Minibinder design against ribosomal protein bL25

The target is large ribosomal subunit protein bL25 from Bacteroidota: MKSVSISGSPRENVGKRDAKEQRKNGMIPCVLYGGEKQYQFVVAKNEFKNLIYTPEVKYAVISIDGKEIPAILQASQFHPITDELLHVDFLEILENKPVTIALPIKIMGTSPGVLRGGKLVKKVRKLKVRGMLNDIPEFIPVDISGLDIDNSVKVNELKIDNITFVENPNAIVTMVLSTRNVEEAPTEEA

The starting design is a helical minibinder of 63 residues: SFASLFYYYLFGPEEKLLEKLKEMLESYNPEEREEIKELMEFLKEMGEEDSEEYKLLEEYYNQ

Predicted starting complex, target first:
């Protein structure tokens, strides 16, 4: 997994009034938890470009109180009308402990079922995985090269070194369905 | 902005992306065509060509 460095400034005052003032100044209130200490801090809005406003899943290295603390993005809050970033929760990555994170799937290869006019259906967009940070990929590759009409890929068919899926192993990830059009069964008039 | 749609795809609930996309497209203008193209390319790379989100973007891109 790739990292993004961000700079945190500790908050001396916390609360809704202070949070609104920080946002007016271009600073986003954040919290970091899951380790020995909880941190309440602010980060300049533009530092989230490569963490939140990007097509890739990354973890943060937060520079705060003279320390660099690795953390995963746990939650973000956006204003329901303006879509402005309001608050960010971070979960600290602890040494020698696995992390659980949802990763997007990425379809790889070309399905013979789709080439024959079948429809590829993704049943899920993301899958939860558990592993050490260095073993976690940016996405879950799902190879559809062997997928013909009425075939599927299940979670238990996916293999990534040193990680486990936190999902039902029999859950369908993607499948190819027949379409209405081309494939006739002409002989079964009876 | 359309860049926040990456967040909704990667981290948000399954249905949130379509909801936010519809809201943003209500005020769509032709100058945003490049941003729509980038999101379409992302969705295609992720195997979402048949999704309602992709079809809606494609409709607006081809206006």
């Amino acid at each position: 997994m790739k990292s993004v460095s961000i700079s945190g400034s500790p908050r001396e005052n916390v609360g809704k009034r202070d949070a609104k003032e920080q946002r007016k100044n271009g600073m986003i209130p954040c919290v970091l938890y899951g380790g020995e200490k909880q941190y309440q801090f602010v980060v300049a809005k533009n530092e989230f470009k490569n963490l939140i406003y990007t097509p890739e899943v990354k973890y943060a290295v937060i520079s705060i109180d003279g320390k660099e603390i690795p953390a995963i993005l746990q939650a973000s809050q956006f204003h329901p009308i303006t879509d402005e970033l309001l608050h960010v929760d971070f979960l600290e990555i602890l040494e020698n402990k696995p992390v659980t994170i949802a990763l997007p799937i990425k379809i790889m290869g070309t399905s013979p079922g789709v080439l024959r006019g079948g429809k590829l259906v993704k049943k899920v967009r993301k899958l939860k995985v558990r592993g050490m940070l260095n073993d976690i990929p940016e996405f879950i590759p799902v190879d559809i090269s062997g997928l013909d009409i009425d075939n599927s890929v299940k979670v238990n068919e996916l293999k990534i070194d040193n990680i486990t899926f936190v999902e039902n192993p029999n859950a369908i990830v993607t499948m190819v369905l027949s379409t209405r059009n081309v494939e006739e069964a002409p002989t079964e008039e009876a | 902005s359309f860049a926040s749609l990456f967040y909704y795809y990667l981290f948000g609930p399954e249905e949130k992306l379509l909801e936010k996309l519809k809201e943003m497209l209500e005020s769509y203008n032709p100058e945003e065509r490049e941003e729509i193209k980038e999101l379409m390319e992302f969705l295609k790379e992720m195997g979402e060509e048949d999704s309602e989100e992709y079809k809606l973007l494609e409709e607006y891109y081809n206006q």

The site spans several strands and loops of the target. One part is largely nonpolar, formed by the loop from Ile52 to Val57 together with Leu73, Phe78 and Pro104, with the acidic Asp83 at its edge. The other is basic, with Lys106, Lys122, Arg125 and Lys126. The binder lays its first helix across the site and meets the basic part with carboxylates and backbone groups.

All structures and effects on binding described here are computed, not measured. Each design is made from, and compared with, the best one so far, called the template. Mutations are always in the binder.

Design 1. Leu10Tyr + Asp50Gly. Leu10, in the first helix, rests against the target's Pro55, Val57 and Pro104, while the loop residue Asp50 only grazes target Lys119 and Leu120. The predicted change in binding is a large decrease. The binder can no longer be placed reliably, so its new contacts are unknown. Tyrosine may be too bulky for the space leucine fills, but glycine could also loosen the loop, and the effects cannot be separated.

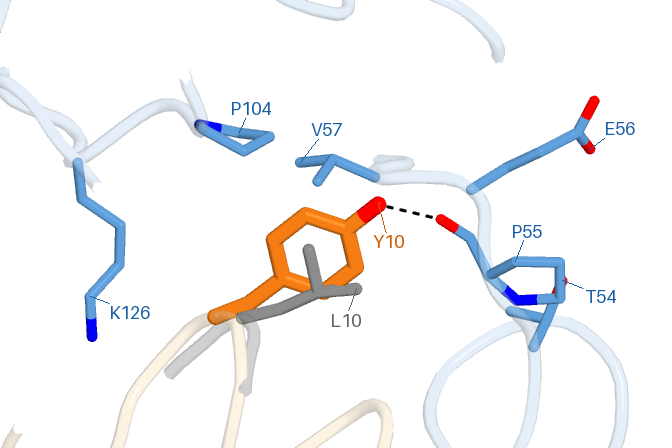
Leu10Tyr near target Pro55, Val57 and Pro104, with the old side chain in gray, the new one in orange and target residues in blue. Each close-up shows one of several predicted models, with close polar atoms joined by dashes; some don't hold up in repeat predictions, and the text doesn't count them.

Design 2. Glu14Trp. Glu14, in the second helix, lies against target Arg125 and hydrogen-bonds to it through the backbone. Predicted affinity stands far below that of the template. No dependable pose emerges. A flexible acid suits this basic stretch, and a large, neutral ring probably matches neither its charge nor its shape.

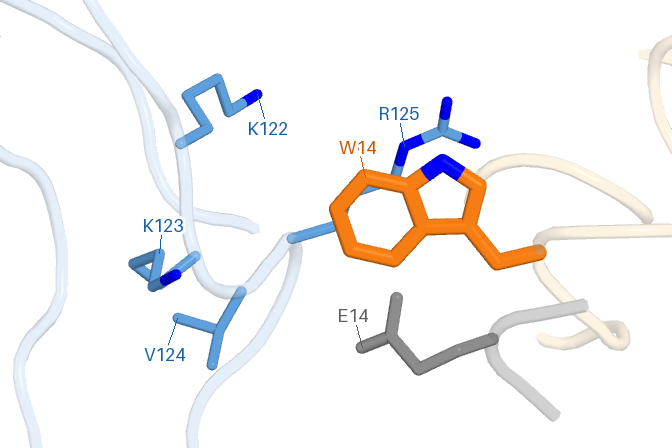
Glu14Trp beside target Lys122, Lys123, Val124 and Arg125.

Design 3. Ser4Asp. Ser4, in the first helix, touches target Tyr53 and hydrogen-bonds to target Asp83. The mutation is predicted to reduce affinity sharply. The pose is again uncertain, but repulsion is a likely cause, since a hydroxyl that can donate a hydrogen bond to Asp83 gives way to another negative charge.

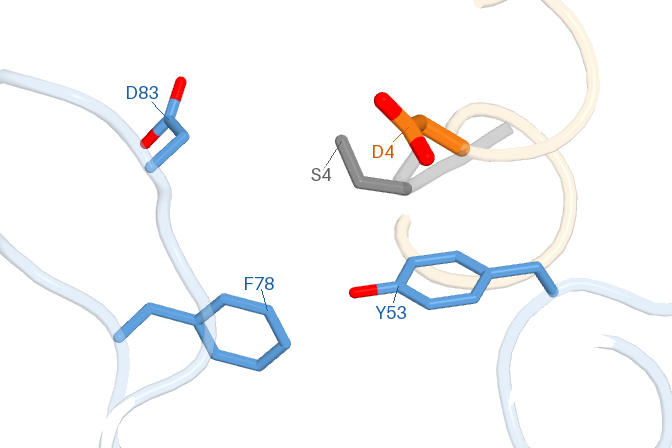
Ser4Asp with target Tyr53, Phe78 and Asp83.

Design 4. Glu14Ile + Leu17Val. Both residues face target Arg125 from the second helix, Glu14 closely and Leu17 only marginally. The modeled complex suggests that the pair loosens binding. Ile14 lies along target Lys123, Val124 and Arg125 without the backbone hydrogen bond, and Val17 remains peripheral. The binder shifts: its Tyr7 and Tyr8 find new contacts on the target's Tyr53 to Pro55 stretch, but Ala3 leaves Tyr53, Phe6 leaves Thr54, and Ser4 loses its bond to Asp83. Together with design 2, this hints that position 14 prefers an acid to a hydrophobic side chain, though Val17 may contribute.

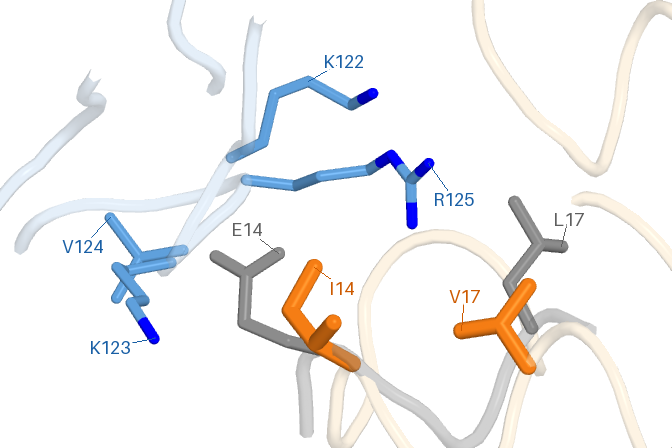
Glu14Ile + Leu17Val near target Lys122 to Arg125, with the old binder laid onto the new pose.

Design 5. Ser1Phe + Met46Ile. The terminal Ser1 just reaches target Asp83. Met46, in the third helix, lies against target Pro104 and Lys106 and makes a backbone hydrogen bond to Lys122. In this model, the binder appears much worse at binding the target. Its placement is too uncertain to read contacts from. Branched isoleucine may fail to follow methionine's slender path, although the new ring at position 1 could also be responsible.

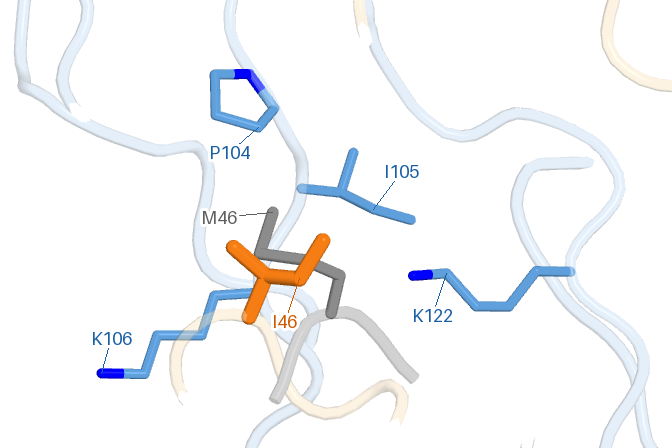
Met46Ile with target Pro104, Ile105, Lys106 and Lys122.

Design 6. Phe6Asn + Asp50Asn. Phe6, in the first helix, covers target Thr54 and Pro55, and Asp50 sits at the fringe near target Lys119 and Leu120. This form of the binder is expected to grip the target less tightly. The model does not settle on a pose. A small amide plausibly covers proline less well than a ring does, but the loss of charge at position 50 may also matter.

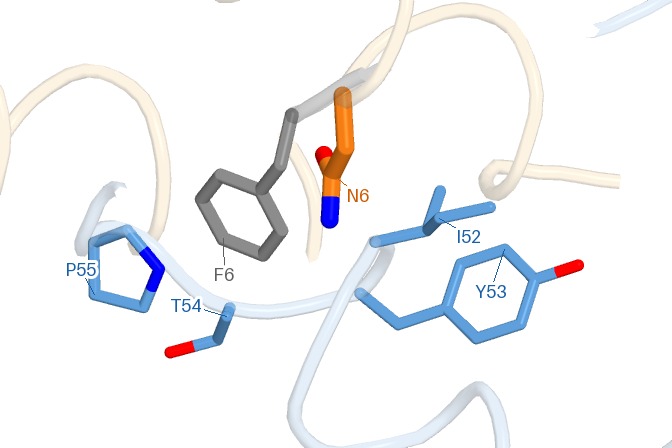
Phe6Asn beside the target loop from Ile52 to Pro55.

Design 7. Ser1Arg + Phe6Ala. Ser1 has only a glancing contact with target Asp83, while Phe6 lies on target Thr54 and Pro55. Computed binding drops steeply. There is no trustworthy pose, and so no evidence that Arg1 pairs with Asp83. Removal of the Phe6 ring is common to this design and the previous one, making it the likelier cause, though neither isolates it.

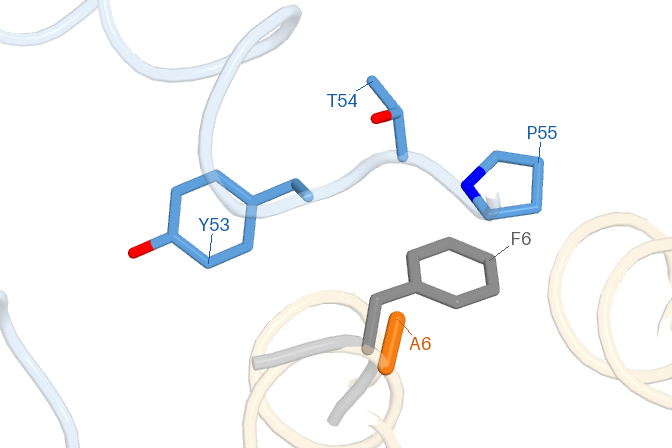
Phe6Ala with target Tyr53, Thr54 and Pro55.

Design 8. Leu10Asn. Leu10 makes nonpolar contact with target Pro55, Val57 and Pro104. Predicted affinity is about level with that of the template, which is kept. Asn10 still touches Val57, gives up the contact with Pro104 and hydrogen-bonds to the backbone of Pro55. The new bond appears roughly to offset the lost packing.

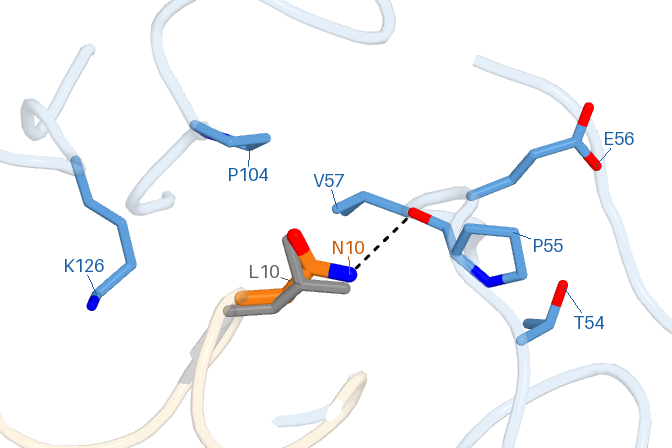
Leu10Asn among target Pro55, Val57 and Pro104.

Design 9. Ser4Ile. Ser4 sits by target Tyr53 and is hydrogen-bonded to target Asp83. The mutation is predicted to enhance affinity, and this design becomes the template. Ile4 gives up the hydrogen bond but fits against Tyr53, Phe78 and Asp83, and the binder's Leu10 now also touches target Glu56. Filling the space by the aromatic rings seems worth more than the polar bond. That suggests the trouble in design 3 is the added charge more than the lost hydroxyl.

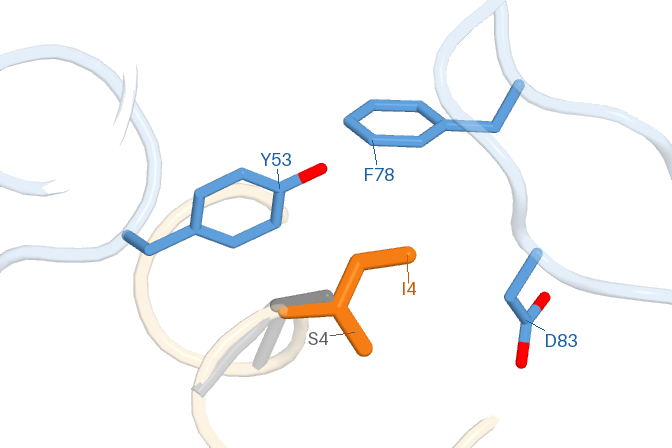
Ser4Ile with target Tyr53, Phe78 and Asp83.

Design 10. Leu10Asn, now alongside Ile4. In this template Leu10 contacts target Pro55, Glu56, Val57 and Pro104. The modeled complex suggests tighter binding, and the mutation is carried forward. Asn10 again bonds to the Pro55 backbone and touches Val57, while the binder's Glu14 gains a hydrogen bond to the backbone of target Arg125. Asn10's own contacts match those in design 8, so they do not explain the different outcome. Ile4 may seat the helix in a way that lets the exchange pay off.

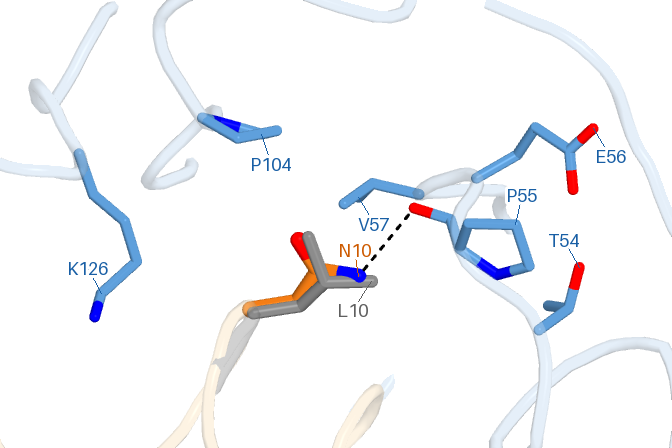
Leu10Asn with target Thr54 to Val57, Pro104 and Lys126.

Design 11. Leu17Tyr + Phe42Tyr. Leu17 only brushes target Arg125, and Phe42, in the third helix, rests on target Pro55. In this model, the pair leaves the binder far worse at binding. Tyr17 now lies against Arg125, and Tyr42 contacts Pro55 and Glu56 and bonds to the Pro55 backbone. However, the pose shifts. Although the binder's Phe6, Tyr9 and Asn10 pick up contacts, its Ile4 leaves target Tyr53 and its Tyr7 leaves target Ile52 and Leu73. The local gains probably come at the cost of the first helix's nonpolar seat, and either tyrosine could be the cause.

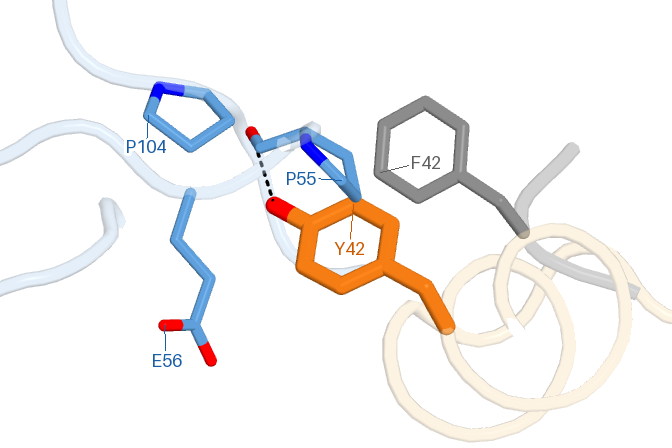
Phe42Tyr near target Pro55, Glu56 and Pro104.

Design 12. Tyr8Phe + Phe11Leu. Both are in the first helix, where Tyr8 now only skims target Phe78 and Phe11 sits against target Val57 and Leu73. This form is predicted to hold the target less tightly. Phe8 remains marginal, near target Lys126, and Leu11 scarcely reaches Val57 and Leu73. The binder's Tyr7 also loses Leu73, and Glu14 loses its bond to the Arg125 backbone. Leucine is probably too short for this patch, although Tyr8Phe is not tested alone.

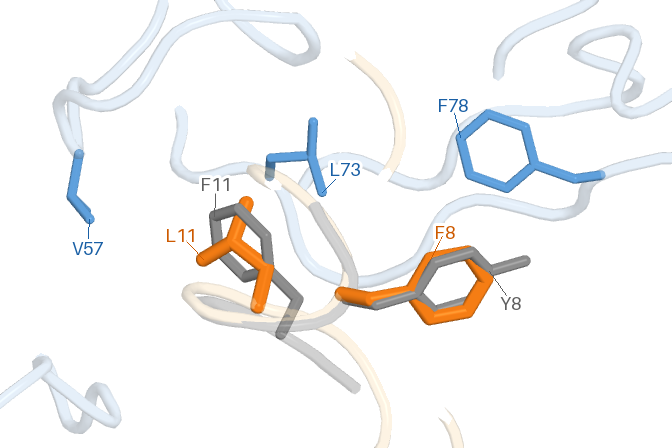
Tyr8Phe + Phe11Leu with target Val57, Leu73 and Phe78.

Design 13. Gly12Met + Glu48Asp. Both are loop residues: Gly12 makes a backbone hydrogen bond to target Lys126, and Glu48 lies against target Lys122 and Arg125, forming salt bridges with them. Computed binding increases, and both mutations enter the template. Met12 keeps the backbone bond. Asp48 keeps the salt bridges but now nestles only against Lys122, and the binder's Met46 gains a backbone-to-backbone hydrogen bond with target Ile107. The shorter acid may draw this region closer to the target strand, but neither mutation can take the credit alone.

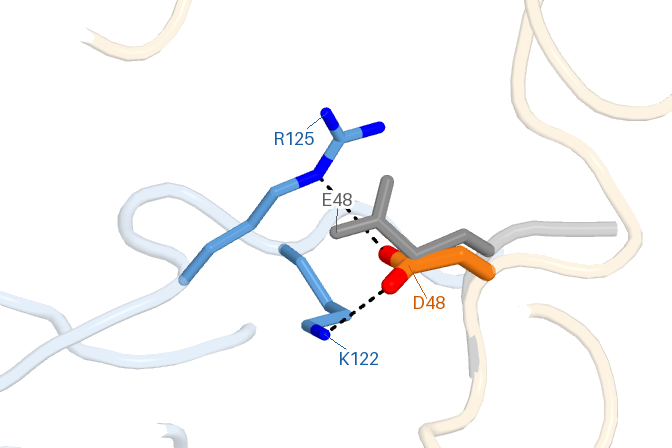
Glu48Asp with target Lys122 and Arg125.

Design 14. Met12Arg. Met12 meets target Lys126 through its backbone. Predicted affinity stays about level with the template's, so Met12 remains. Arg12 makes the same hydrogen bond, as glycine does, which suggests that the side chain here has little direct role at the interface.

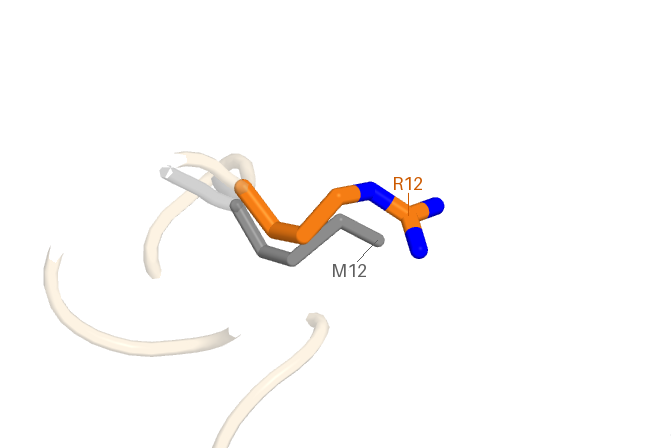
Met12Arg, with no target residue close enough to be drawn.

Design 15. Phe6Leu. Phe6 still covers target Thr54 and Pro55. The mutation is predicted to reduce affinity. Leu6 touches the same residues, so the contacts alone do not account for the loss. A flat ring may cover proline better than an aliphatic side chain, which would also fit the asparagine and alanine of designs 6 and 7.

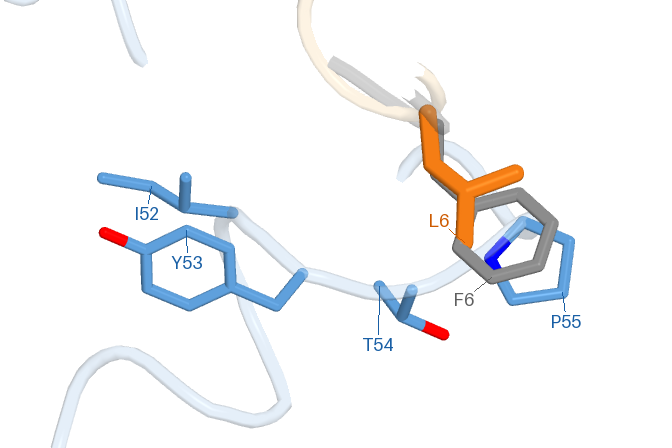
Phe6Leu beside target Ile52, Tyr53, Thr54 and Pro55.

Design 16. Met46Trp. Met46 lies against target Pro104 and Lys106, with backbone hydrogen bonds to Ile107 and Lys122. The modeled complex suggests much looser binding. Trp46 retains Pro104, Lys106 and Lys122 and reaches target Ile105 and Phe139, but the Ile107 bond is gone. Elsewhere, the binder's Phe6 and Asn10 add contacts with target Tyr53 and Thr54, while its Glu23 comes near the like-charged Asp83. The bulky ring probably disturbs the backbone's fit to the strand. A preference for a slim, unbranched side chain would also fit design 5.

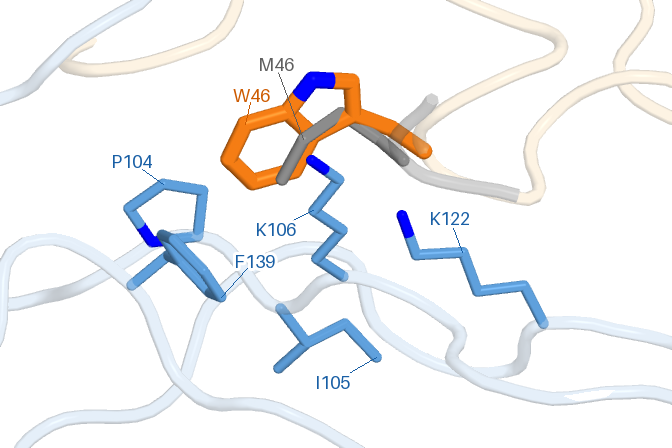
Met46Trp with target Pro104, Ile105, Lys106, Lys122 and Phe139.

The best design overall is design 13, which carries Ser4Ile + Leu10Asn + Gly12Met + Glu48Asp: SFAILFYYYNFMPEEKLLEKLKEMLESYNPEEREEIKELMEFLKEMGDEDSEEYKLLEEYYNQ

Its interface is modeled with confidence, and it is predicted to bind far better than the starting design.

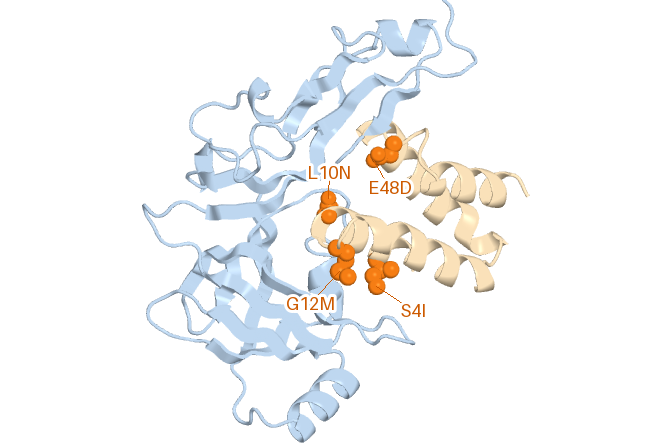
The whole final complex, with the target in pale blue, the binder in pale orange and the side chains that differ from the start as orange spheres.

On the nonpolar part of the site, the predictions favor a closely seated first helix. They prefer isoleucine at binder position 4, against target Tyr53 and Phe78, and phenylalanine at 6, over Thr54 and Pro55. With Ile4 present, they prefer asparagine at 10, bonded to the Pro55 backbone. Phenylalanines at 11, against Leu73, and at 42, against Pro55, look worth keeping, though each is changed only in a pair. Binder Tyr7, which spans target Ile52, Leu73, Ser76 and Phe78, is central but untested.

On the basic part, the predictions favor acids at binder positions 14 and 48, facing target Arg125 and Lys122, and methionine at 46, whose backbone bonds to the target's Ile107. Position 12 appears tolerant as long as its backbone reaches Lys126. The binder's Tyr9 hydrogen bonds and the salt bridges of its Lys20, Glu45 and Glu53 persist but are also untested.

The predictions argue against an acid next to target Asp83, smaller side chains at binder position 6, and bulky rings at 14, 46 and possibly 10. They also disfavor added contacts that come with a displaced first helix or a lost backbone hydrogen bond to Ile107.